Mutations in a minibinder against a cytochrome c family protein

The target is a mono/diheme cytochrome c family protein from Alphaproteobacteria.

Target sequence: MRLALALALVAGPALGEGLLPYEDAERVAEGRALYAENCASCHGADLEGEPDWQTPDAEGYLPAPPHDETGHTWHHPDPLLVRIVTEGTEAIVGGDYRSTMIGFGDILSEEEILNVLAYIKSTWPDEIRKMHDEMNARASGG

Starting binder sequence: QSILEYLPEEFREFLKQFNPAERQAILAMDLPDGAGAPFNSEKISEEEYQRLLKKYNEFEDEKYGEFR

Backbone model:
Amino acid sequence: MRLALALALVAGPALGEGLLPYEDAERVAEGRALYAENCASCHGADLEGEPDWQTPDAEGYLPAPPHDETGHTWHHPDPLLVRIVTEGTEAIVGGDYRSTMIGFGDILSEEEILNVLAYIKSTWPDEIRKMHDEMNARASGG
Amino acid sequence: QSILEYLPEEFREFLKQFNPAERQAILAMDLPDGAGAPFNSEKISEEEYQRLLKKYNEFEDEKYGEFR
Repeated sequence: MRLALALALVAGPALGEGLLPYEDAERVAEGRALYAENCASCHGADLEGEPDWQTPDAEGYLPAPPHDETGHTWHHPDPLLVRIVTEGTEAIVGGDYRSTMIGFGDILSEEEILNVLAYIKSTWPDEIRKMHDEMNARASGG
Repeated sequence: QSILEYLPEEFREFLKQFNPAERQAILAMDLPDGAGAPFNSEKISEEEYQRLLKKYNEFEDEKYGEFR
């Protein structure tokens, strides 16, 4: 009977988690430093994005969106977020889609990319993380 | 793997009402990059962009309204 209770406790951490280690304090701390170095200049030190981020600039590009709960990062499953950061959206969308955000695959390792995304997710309200985890579960289930 | 396979079913259905240029503008609104939509007056006018943004925001409000 205690073994069954222990098994239930072990299964609990799988709830609300995806591929991103947002509950791992060391990986989140590394991600925060990497975010400050590579992302904050565009996405904001407080993940707030650039002003008027839904209004195109004179060249027709949208400014960098927020990575907090007011943006749209949490609308996307972990595999897509990893690809966006690794390859850049031009490679993923194709055609004549243009983006000012480079792919980071030659600059950051896969682990470092996961840590950056884990840091970002760690800042979201619990309800947002829960919705994001549900989306990840649905995407992987097909 | 196509970007469409990563998008939620509801968003894929929403996209069906738009032509290819409009879909790229919508994707630029939705993707978390330093947005690169192929906007100019010859592809999507500023007026057309505002109509698309309104439709996109209505979709977002309907799907995520409690979390704005």

Nothing here has been measured in an assay: all structures and effects on binding are a model's predictions.

Step 1, the loop mutation F39P, appears to have no effect on predicted binding. The binder's F39 lies against target P56 and G60, whereas proline finds no lasting contact. Nearby, binder G34 gains a backbone hydrogen bond to target S99 and binder A35 meets target Y97, which may offset the loss. The starting design remains the parent, the design on which the next mutation is made.

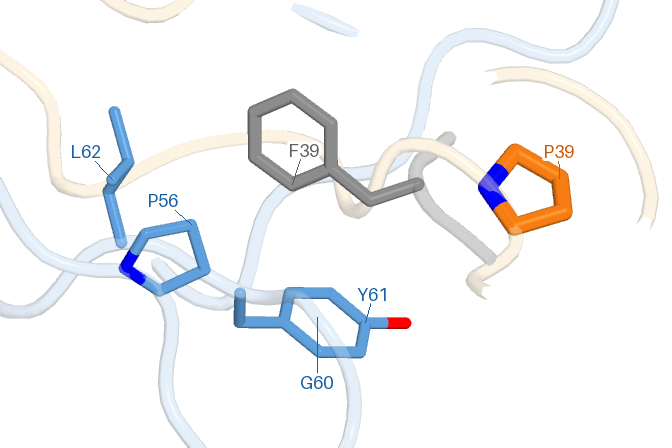
F39P near target P56, G60, Y61 and L62, with the old side chain in gray, the new one in orange and target residues in blue. Here and below, any dashes link polar atoms that lie close in one sampled model; the description keeps to bonds found in a majority of the models.

In step 2, the P32H variant is predicted to be a worse binder than the parent. This loop proline sits against target T73, H76 and I84, but histidine lies against target W53, L62 and P65 instead. Its binder neighbours suffer too: L31 leaves target T89, and D33 loses its hydrogen bond to target S99. The larger, polar ring probably does not fit the proline's site.

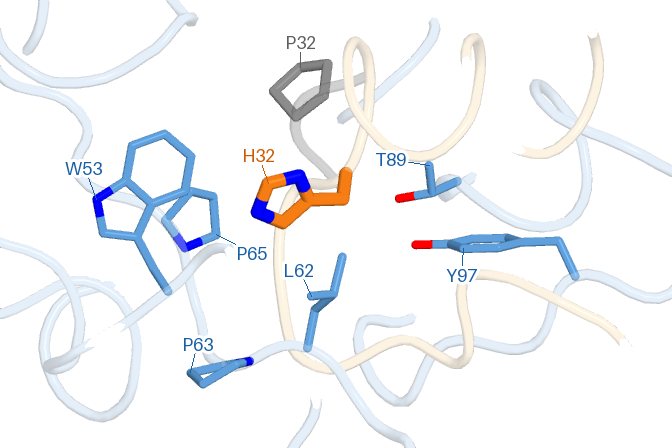
P32H, with the old binder laid onto the new pose, near target W53, L62, P65 and T89.

As a result of F39W in step 3, computed affinity holds. Despite its size, tryptophan only grazes target G60 and gives up the contact with P56. Together with the proline result, this suggests that the packing of binder F39 contributes little. The parent is unchanged.

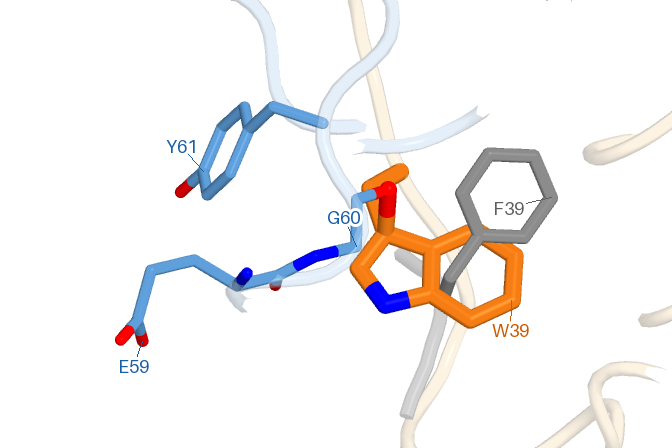
F39W, with the old binder laid onto the new pose, near target E59, G60 and Y61.

Step 4 pairs the loop mutations Y6F and D33A, and the modelled association is weaker than in the parent. Binder D33 hydrogen-bonds to target T89, Y97 and S99; alanine cannot, and keeps only the contact with target M101. Phenylalanine at position 6 retains target P79 and L80 but loses P77 and R83. The missing polar network is a plausible cause, although neither mutation is tested alone.

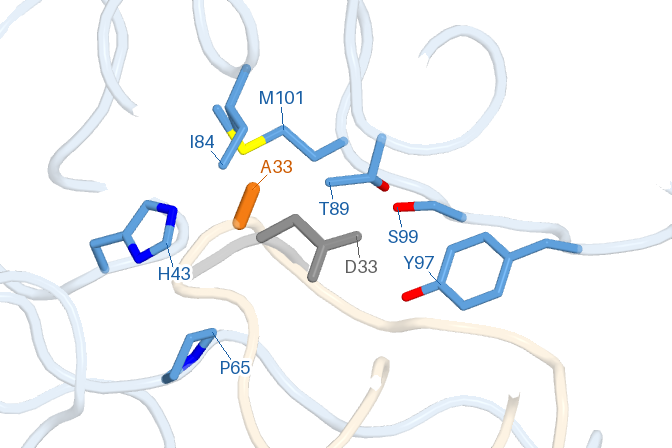
D33A among target H43, T89, Y97, S99 and M101.

If A28Y is applied to the binder's second helix, as in step 5, predicted binding goes down. Tyrosine keeps alanine's contact with target Y97 and adds a hydrogen bond to the backbone of target R98, while binder L31 also reaches Y97. These gains do not explain the decline. Alanine stays.

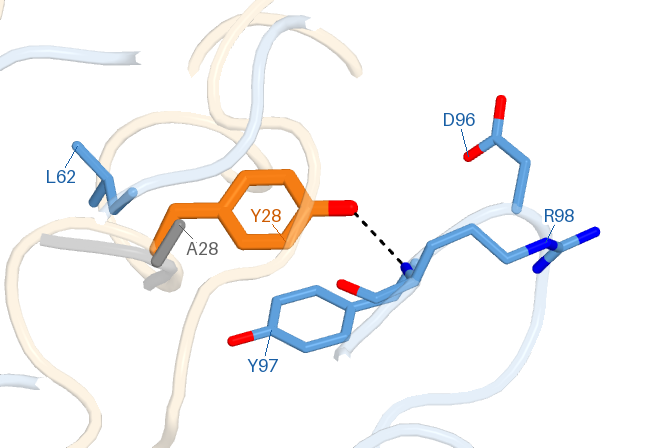
A28Y beside target D96, Y97 and R98.

In step 6, Q24I with Y49M appears to leave predicted binding unchanged. Isoleucine in the second helix rests on target Y97, as glutamine does. Methionine in the third helix keeps the contact with target P56 but lacks the hydroxyl for tyrosine's hydrogen bond to the target Q54 backbone. That bond seems dispensable in this pairing. Neither mutation is kept.

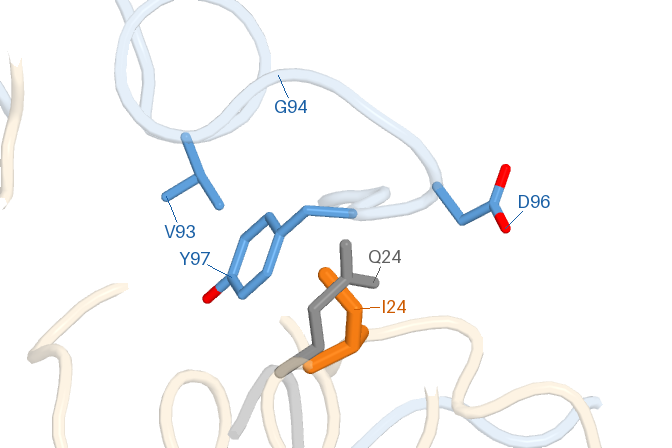
Q24I near target V93, D96 and Y97.

The F67Y variant of step 7 is predicted to be a better binder than the parent. At the end of the third helix, either ring lies against target W74, I128 and M131, and only phenylalanine also touches E127. The hydroxyl shows no new hydrogen bond to the target, so the contacts leave the gain unexplained. This variant becomes the parent.

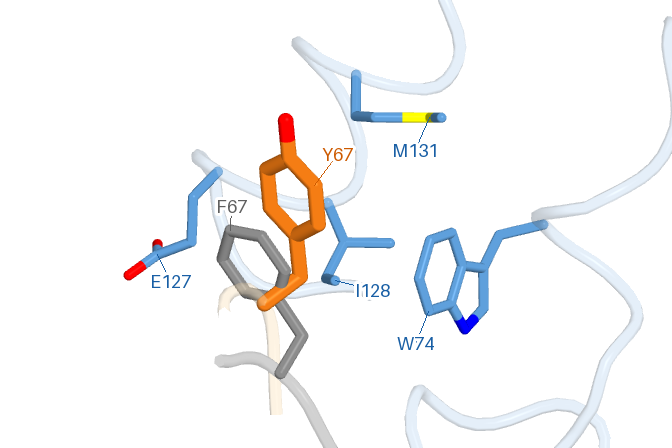
F67Y with target W74, E127, I128 and M131.

As a result of L31W in step 8, computed affinity decreases sharply. The loop leucine touches target T89, while tryptophan reaches I84, I92 and V93 as well. A hydrophobic patch might seem to suit a large ring, but the bulk may strain the binder loop that carries P32 and D33. Leucine is retained.

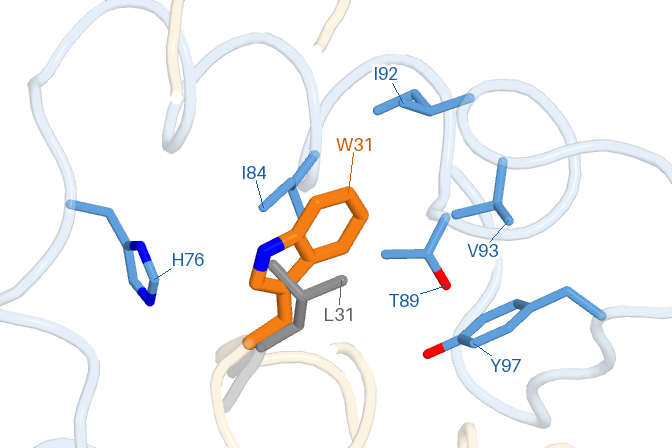
L31W among target I84, T89, I92 and V93.

In the D30L variant of step 9, the modelled interaction is weaker than in the parent. This second-helix position keeps its backbone hydrogen bond to target H76, but the side-chain bond gives way to simple packing. The hydrogen bond from binder D33 to target Y97 also disappears, as does the salt bridge from binder K43 to target D96, so the cost may be partly indirect.

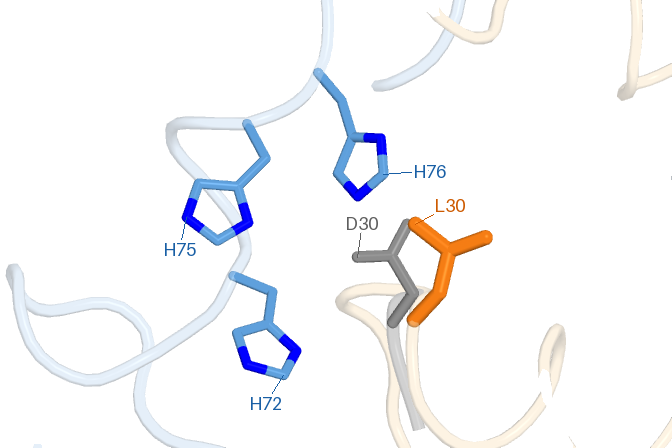
D30L beside target H72, H75 and H76.

When step 10 applies I3T and R68A, near opposite ends of the binder, predicted binding goes down. In the parent, I3 covers target L80, I92 and V93; the smaller, more polar threonine reaches only I92. Binder R68 merely brushes target E69 and W74, and alanine has no steady partner. Lost hydrophobic cover is the likelier cause, though the pair is not separated.

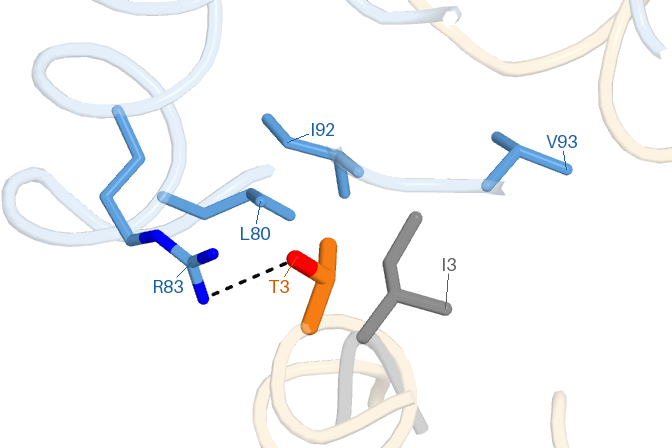
I3T near target L80, R83, I92 and V93.

In step 11, A35G with S41I appears to improve predicted binding. Both lie in the long loop after the binder's second helix. Glycine keeps a backbone hydrogen bond to target T100 but gives up alanine's packing and backbone-to-backbone bond there. Position 41 has no steady contact before or after, and binder R68 settles against target W74. The contacts offer no clear explanation, though glycine may let the loop bend more easily. Both mutations are carried forward.

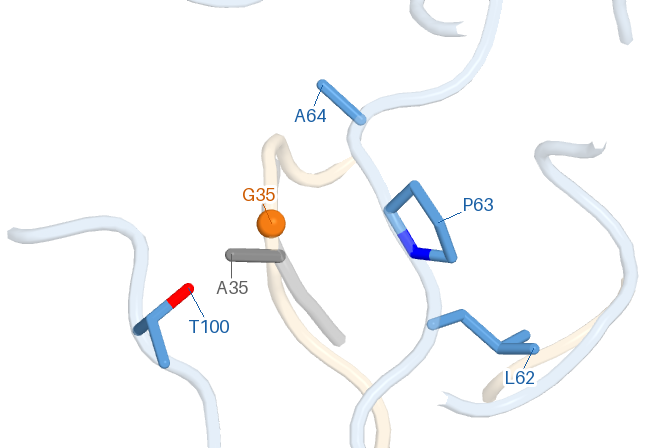
A35G near target L62, P63, A64 and T100.

The step 12 variant, with L7Y and P38G, is predicted to be a better binder than the parent. Both are loop positions. Binder L7 has no steady partner, whereas tyrosine reaches target H76, whose ring suits an aromatic neighbour. Binder P38 rests on target Y97 and R98, which glycine only skims. The new contact, a freer backbone or both could be responsible, and the pair joins the parent.

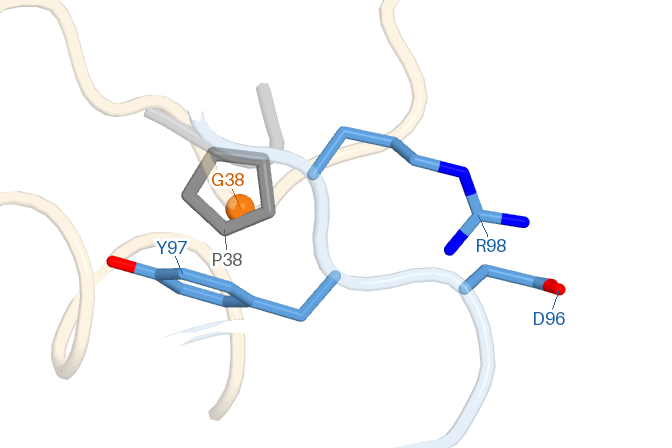
P38G beside target D96, Y97 and R98.

As a result of P32D and G38D in step 13, computed affinity decreases steeply. Like histidine earlier, aspartate at 32 leaves target T73, H76 and I84 for W53 and P65. Binder D38 makes a backbone hydrogen bond to target Y97, but binder Y7 loses target H76, and binder Y6 loses target P77 and its hydrogen bond to R83. The repeated displacement points to a need for proline at 32, although G38D may share the blame.

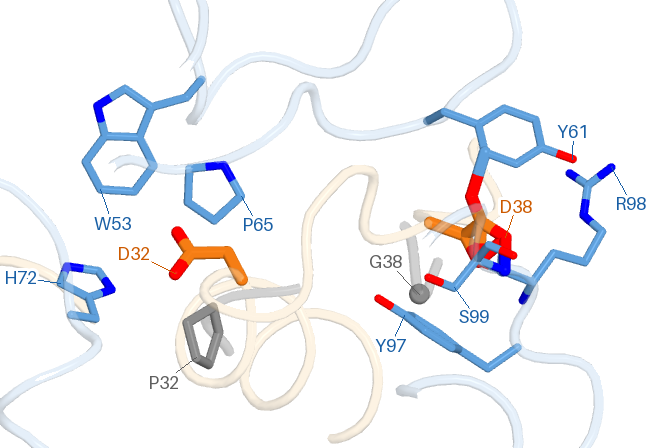
P32D and G38D with target W53, P65, Y97 and R98.

With Q24M and E42K in step 14, the modelled association is about as strong as in the parent. Methionine keeps the contact with target Y97 and adds V93. In the long loop, binder E42 has no steady partner, while lysine lies against the oppositely charged target E59. The added contacts bring no clear benefit, and the parent stands.

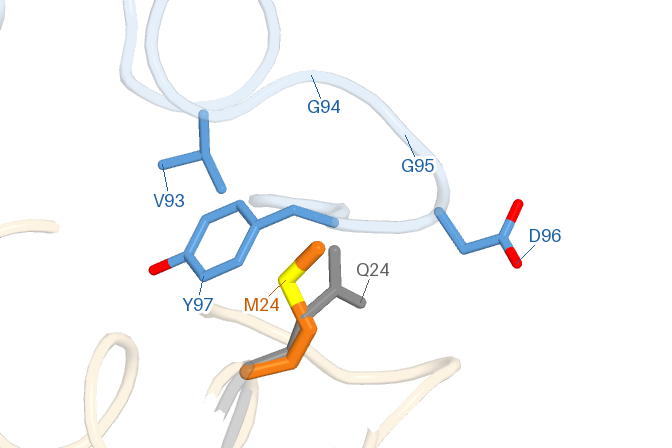
Q24M near target V93, G94 and Y97.

If G35P is applied, as in step 15, predicted binding goes down. Proline keeps the hydrogen bond to target T100, restores the backbone-to-backbone bond there and touches target C42 and A64, but binder L31 loses target T89. Its rigid ring may force a loop shape that costs more than the new contacts return. Glycine stays.

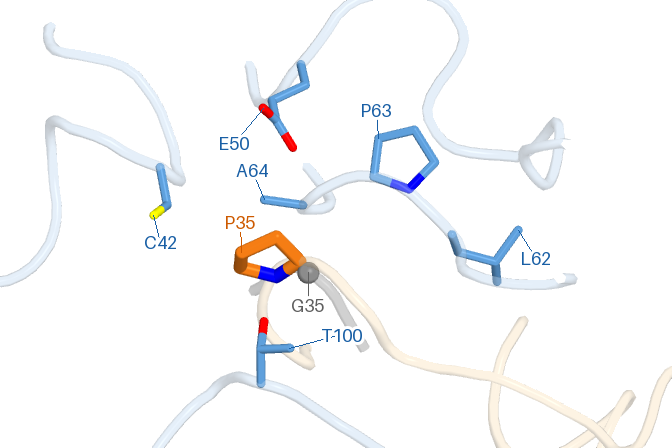
G35P among target C42, L62, A64 and T100.

In step 16, D30S with N40V appears to have no effect on predicted binding. In this parent, binder D30 bonds to target H76 only through the backbone, and serine does the same. Valine in the long loop lightly touches target P56 and G60, where asparagine has no steady contact. Set beside D30L, this suggests that position 30 tolerates a small polar residue better than a bulky nonpolar one. Neither mutation is adopted.

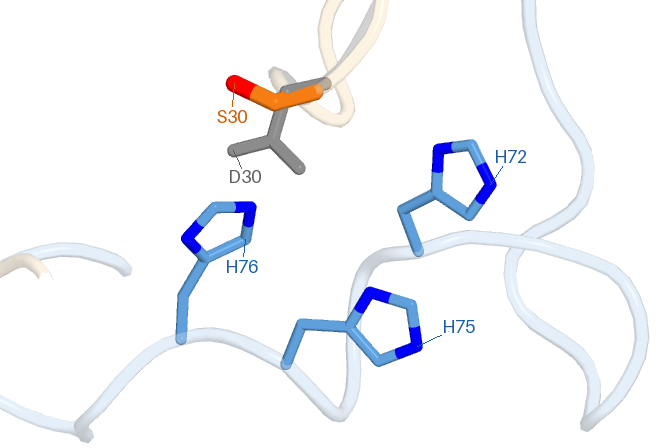
D30S beside target H72, H75 and H76.

The step 17 variant, with S2E and E42K, is predicted to be as good a binder as the parent. Near the binder's N-terminus, glutamate forms a salt bridge with target R83, where serine has no lasting partner. Lysine at 42 makes no steady contact this time. The parent is retained.

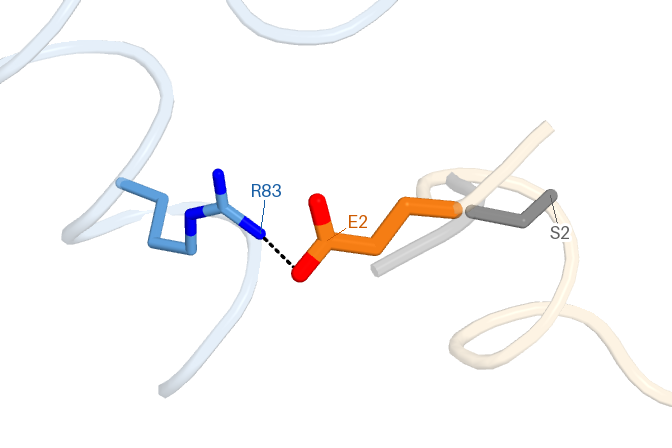
S2E and target R83.

With S2E alone in step 18, computed affinity holds. The salt bridge to target R83 forms again, while binder Y6 stops packing against that arginine. The effects may cancel, or the bridge may be worth little in competition with water. The mutation is not kept.

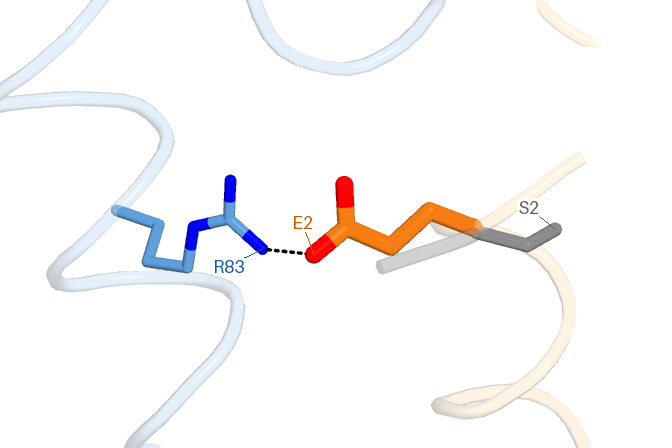
S2E as a single mutation, beside target R83.

The best design is the one from step 12. It carries L7Y, A35G, P38G, S41I and F67Y, and is predicted to bind far better than the starting design, with a confidently modelled interface.

Final binder sequence: QSILEYYPEEFREFLKQFNPAERQAILAMDLPDGGGAGFNIEKISEEEYQRLLKKYNEFEDEKYGEYR

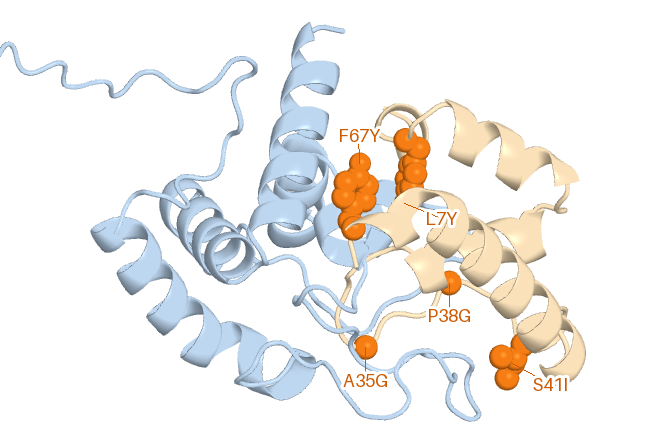
The whole final complex, with the target in pale blue, the binder in pale orange and the side chains that differ from the start as orange spheres.

The predictions favor keeping the binder's central loop segment intact: leucine at 31 against target T89, proline at 32 against target T73, H76 and I84, and aspartate at 33 bonding to target T89, Y97 and S99. Binder glycines 34 to 36 then offer backbone hydrogen bonds to target H43, L62, T100 and M101. Glycine is favored at 35 together with isoleucine at 41, and at 38 together with tyrosine at 7.

On one flank, the favored design places a hydrophobic I3 on target L80 and I92, and tyrosines at 6 and 7 along the target surface from H76 to R83. On the other, binder Y56 and E60 hydrogen-bond to target H72 and H75, and binder Y64 and Y67 cover target W74 and M131. Of these last positions only 67 is varied, and there tyrosine is preferred to phenylalanine.

The predictions argue against bulky replacements at binder positions 28, 30 and 31, losing the proline at 32, and adding one at 35. Paired mutations also caution against trimming binder I3 or D33. The substitutions tried at 2, 24, 39, 40, 42 and 49 make little difference, and an added contact or salt bridge is not in itself a sign of better predicted binding.